Mutating a minibinder against a TetR family regulator

The target is a TetR family transcriptional regulator from Actinomycetes.

Target sequence: MRSRARIMAATVRLIEDDGFAAVTVASVAREAGVTRQTVYSNFGTLTDLVSETMTTTVFEAYEAVRERTDAAPTARAFVVELVVAARAVLRDRPVLAALLRPDPHNPVFEADMMQRAVPAARLALTPILERSPGLARHLDEITEMLVRFALSLLLFDSDLIATDEGLRDLVDRWLGQTVTLLDT

Starting binder: SLSKEEREAKFLSFFLAYLINDEEVQKAAEEWAEKYPGDIGSEEARKELVDIWKKQLKKKYGITDDE

All structures here are modeled, and every effect on binding is a prediction drawn from them, not a measurement.

The first mutant combines L57V and Y61H in binder helix 3, where L57 rests against target V50 and S51, and Y61 against target F20. Predicted annotation for the pair: affinity-neutral. Valine and histidine keep those partners, so a shorter nonpolar side chain and a different ring seem tolerable together. The starting binder remains the working design.

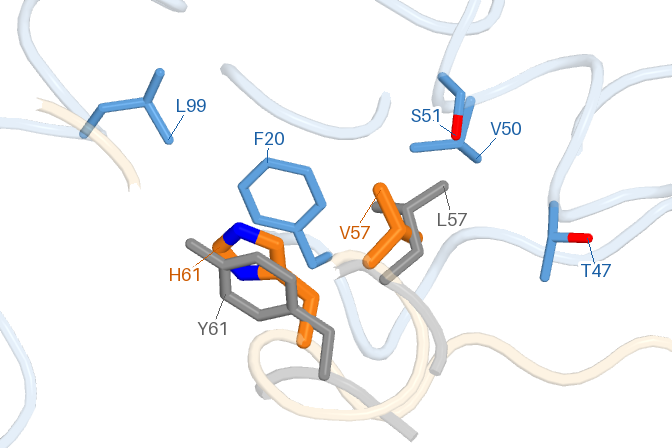
L57V and Y61H near target F20, V50 and S51, with old side chains gray, new ones orange and target residues blue. Throughout, dashed lines are the polar contacts of just the one model drawn; the description keeps to bonds found in a majority of the models.

E67Q changes the binder's last residue, which only grazes target V25 and Y40. In this variant, the modeled interaction with the target is preserved. Q67 meets target T24 and forms a backbone-to-backbone hydrogen bond with V25, but a flexible chain end may gain little from such contacts. The mutation is not kept.

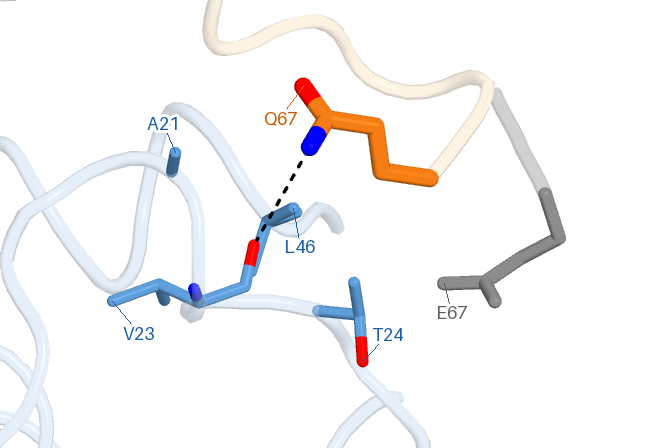
E67Q near target V23, T24 and L46, with the old binder laid onto the new pose.

F14M alters a helix 1 residue lying against target P119, A120 and L123. According to the prediction, this variant binds no differently from the working design. Methionine covers the same nonpolar patch, which suggests that a ring is not required here. F14 stays.

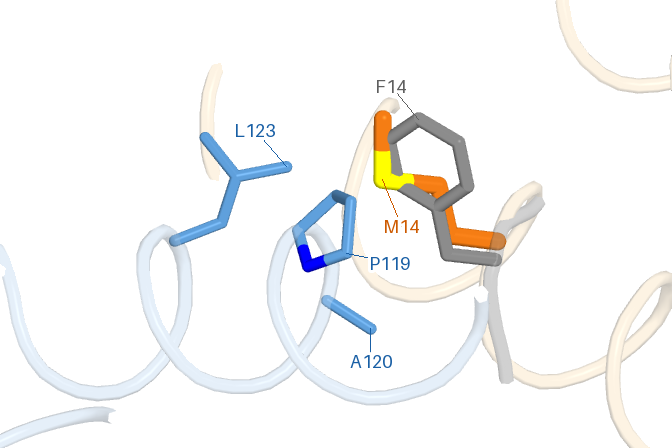
F14M beside target P119, A120 and L123.

In helix 1, E8Q replaces a glutamate that touches and hydrogen-bonds to target Y62 and forms a salt bridge with R66. The computed effect on binding is neutral. Q8 stays against Y62 and trades the old polar contacts for a hydrogen bond to target E63, which may offset their loss. E8 is retained.

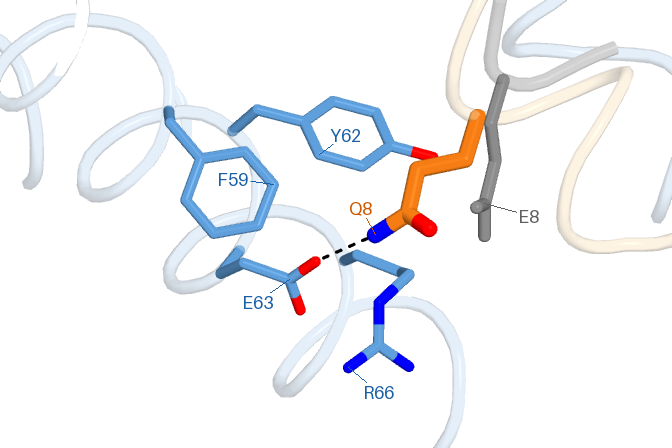
E8Q among target F59, Y62, E63 and R66.

Y18F removes the hydroxyl from a helix 1 ring set among target L100, M113, R116 and A117, at a position with a backbone hydrogen bond to R116. Predicted annotation for Y18F: affinity-enhancing. F18 keeps all these contacts, and the largely nonpolar pocket probably prefers a ring with no polar group to bury. Contacts also shift along helix 3, where binder R46 gains a salt bridge to target E52 and W53 loses a hydrogen bond to target T55, so the cause may not be purely local. This mutant becomes the working design.

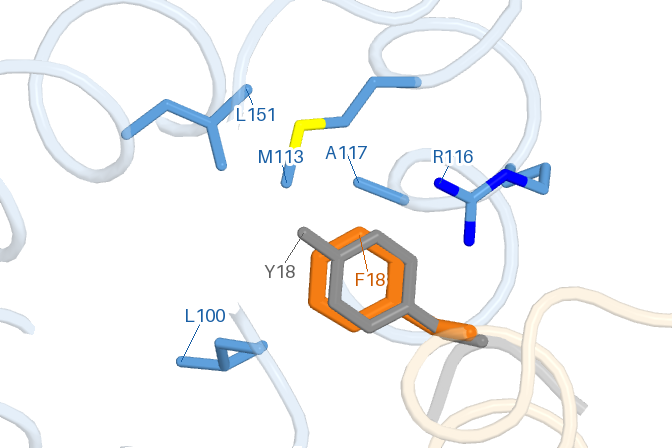
Y18F among target L100, M113, R116, A117 and L151.

F14Y and F15L come together in helix 1, where F14 covers target P119, A120 and L123, and F15 contacts target V58. In the double variant, the interaction is predicted to be preserved. Y14 keeps the same partners, while the smaller L15 hardly reaches V58 or A120. Binder W53 regains its hydrogen bond to target T55, which could mask a small loss. Neither mutation is carried forward.

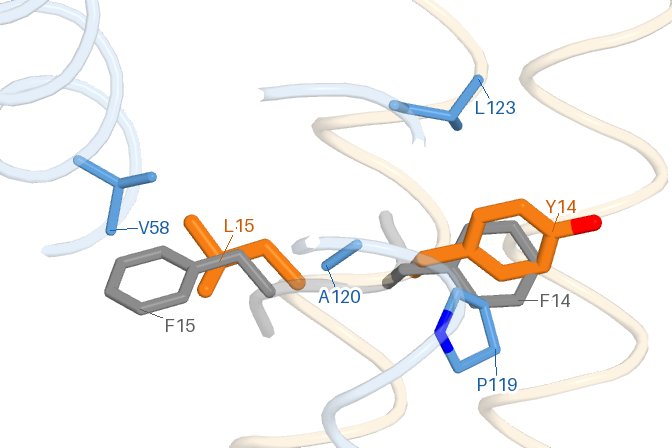
F14Y and F15L beside target V58, P119, A120 and L123.

G41Y puts a large side chain on a binder loop position that has no stable contact with the target. The prediction has this variant binding far better than the working design. Y41 lies against target F59 and E63 and hydrogen-bonds to E63, while binder R46 leaves F59. Tyrosine likely suits the spot because its ring can cover an aromatic neighbor while its hydroxyl can pair with a carboxylate. G41Y joins Y18F in the working design.

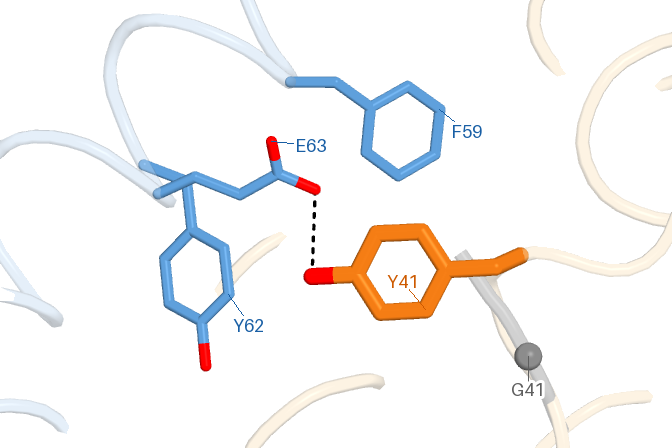
G41Y near target F59, Y62 and E63, with the old binder laid onto the new pose.

K10M replaces a helix 1 lysine that now only brushes target L123. Its computed effect on binding is strongly detrimental. M10 makes fuller contact with L123 and no other contact is lost, so the contacts do not explain the result. One possibility is that a charged residue suits this edge of the interface better. K10 stays.

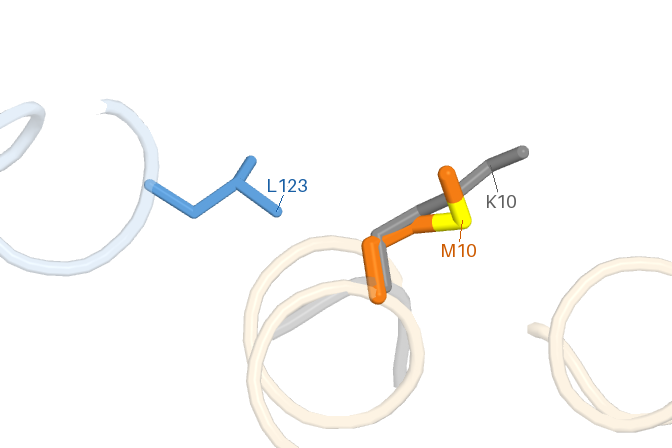
K10M beside target L123.

E67Q is tried on the updated binder, where E67 touches target V25 and hydrogen-bonds to its backbone. Predicted annotation for E67Q: affinity-neutral. Q67 bonds to the backbone of target V23 instead and rests against T24 and L46, while binder D65 loses its bond to the L46 backbone. This looks like an even exchange, and the working design is unchanged.

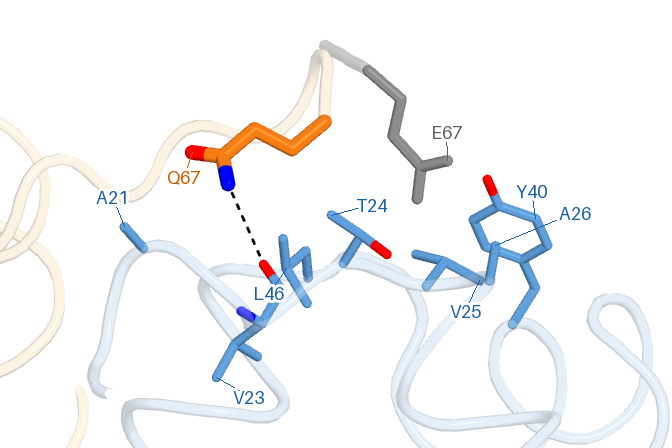
E67Q near target V23, T24, V25 and L46.

V50L enlarges a residue in binder helix 3 that sits against target S51, E52 and T55. In this variant, the modeled interaction is greatly weakened. Leucine has the same partners, but binder L57 loses target T47 and picks up F20. The extra bulk may nudge the helix out of a close fit, though the contacts alone do not establish this. The valine is kept.

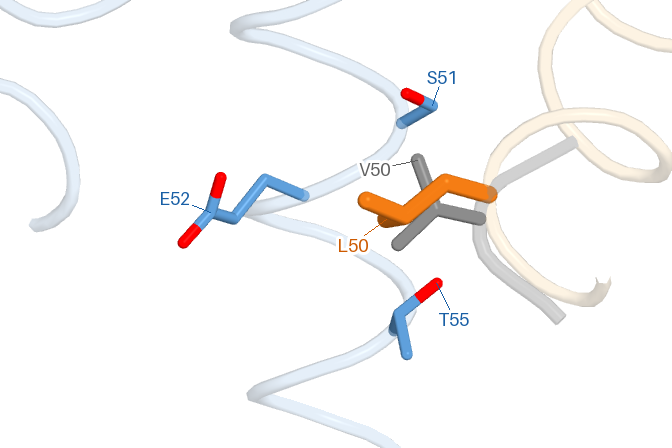
V50L against target S51, E52 and T55.

L57H places a polar ring in helix 3, where leucine contacts target T47, V50 and S51. According to the prediction, the variant binds far worse than the working design. H57 keeps those neighbors and adds a hydrogen bond to S51, but binder R46 loses its salt bridge to target E52, and W53 loses contact with target T55. The new bond probably cannot repay the cost of burying a polar group beside target V50. L57 stays.

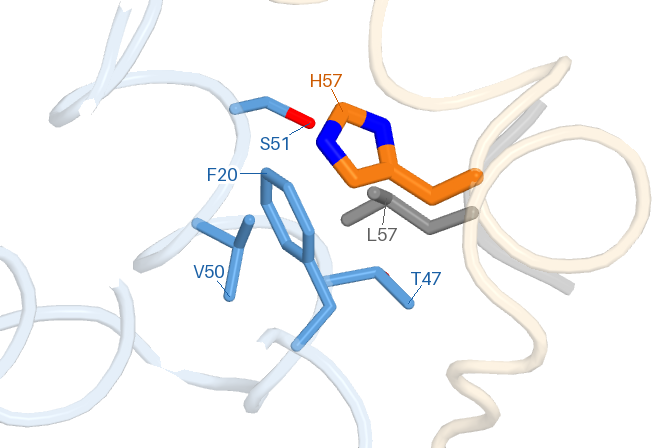
L57H among target F20, T47, V50 and S51.

F14Y is tested alone, at the helix 1 position over target P119, A120 and L123. The expected effect on binding is neutral. Tyrosine covers the same residues and its hydroxyl finds no partner on the target. Together with F14M, this suggests that the patch accepts various large hydrophobic side chains. F14 is retained.

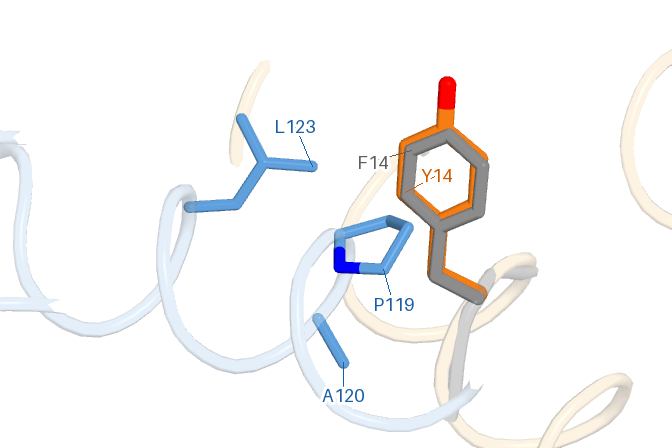
F14Y beside target P119, A120 and L123.

The next mutant pairs L49M with E67Q. In helix 3, L49 contacts target T55 and F59, while the terminal E67 touches target V25 and bonds to its backbone. Predicted annotation for the pair: affinity-enhancing. M49 keeps the leucine's partners, Q67 again moves to target V23, T24 and L46, and binder W32 in helix 2 now reaches target F59. Since E67Q alone is neutral on the same background, L49M is the likelier source of the gain, alone or in concert with it. Flexible methionine may let the binder close more snugly around F59. Both mutations enter the working design.

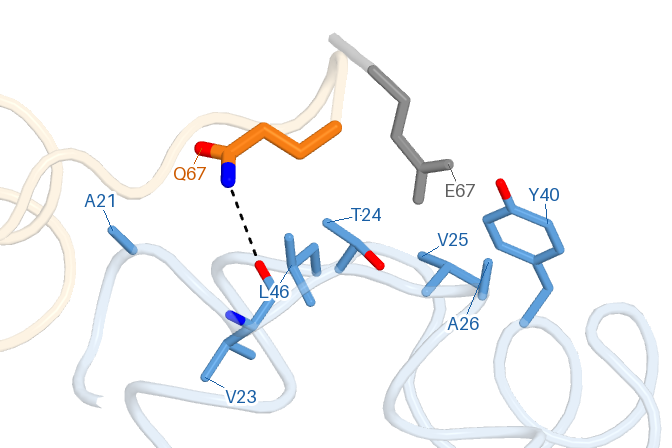
E67Q, one mutation of the pair, near target V23, T24, V25 and L46.

K10M is combined with W53M. Binder K10 skims target L123, and W53 in helix 3 lies across target S51, M54 and T55. In this variant, the interaction is predicted to be weakened. M10 settles against L123, M53 keeps S51 and M54 but swaps T55 for target L99, and binder N21 loses its hydrogen bond to target R116. Losing the broad tryptophan ring could matter, but K10M is unfavorable by itself on an earlier design, so the loss cannot be pinned on W53M. Neither is kept.

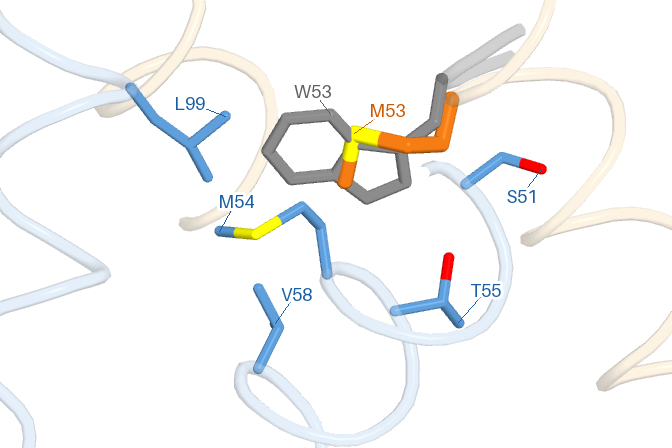
W53M, one mutation of the pair, among target S51, M54, T55, V58 and L99.

Another mutant joins K10M with D39N. Binder K10 has only glancing contact with target L123, and D39 sits in a loop with no lasting target contact. The prediction has this variant binding worse than the working design. M10 again meets L123, while N39 still engages nothing on the target. The contacts offer no clear cause, though the result matches the other mutants carrying M10. Both mutations are dropped.

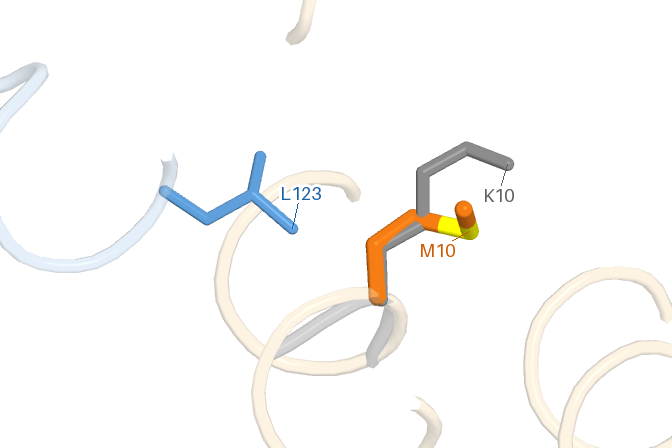
K10M, one mutation of the pair, beside target L123.

L57D introduces a charge in helix 3, where leucine now rests against target T47 and V50. The computed effect on binding is strongly detrimental. D57 hydrogen-bonds to target S51 but loses target V50, as does binder I63, and binder M49 loses target F59. With histidine also unfavorable and valine tolerated alongside Y61H, this position appears to need nonpolar contact more than a bond to S51. The mutation is not kept.

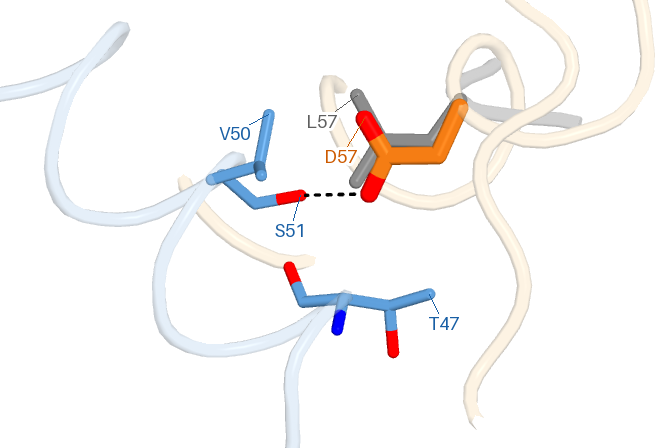
L57D near target T47, V50 and S51.

The best design overall carries Y18F, G41Y, L49M and E67Q. It is predicted to bind far better than the starting binder, and its interface is modeled with confidence.

Final binder: SLSKEEREAKFLSFFLAFLINDEEVQKAAEEWAEKYPGDIYSEEARKEMVDIWKKQLKKKYGITDDQ

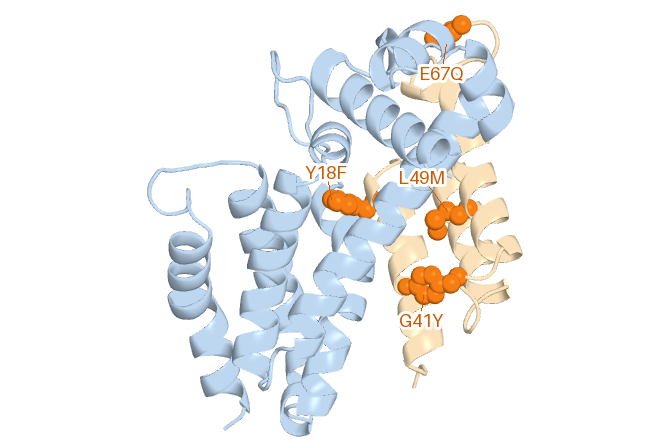
The final complex, with the target pale blue, the binder pale orange and side chains that differ from the start as orange spheres.

Against this target, the predictions favor a hydrophobic face on binder helix 1. F11, L12, F15 and L19 cover target V58, F59, Y62, L99, L100 and A120. Position 18 does better with phenylalanine than tyrosine in the pocket by target L100 and M113, while position 14 accepts phenylalanine, tyrosine or methionine. Target F59 is worth surrounding: binder Y41, which also bonds to target E63, gives the largest predicted gain, and M49 and W32 join it there.

Along binder helix 3, the predictions favor a compact valine at 50 and a nonpolar side chain at 57, with W53 spanning target S51, M54 and T55. Salt bridges from binder R7, E8, R46 and K54 to target E130, R66, E52 and D48 line the interface, although the one from E8 appears replaceable and the others are untested. The predictions argue against methionine in place of binder K10, leucine at 50, and histidine or aspartate at 57, even where these add a contact or a hydrogen bond.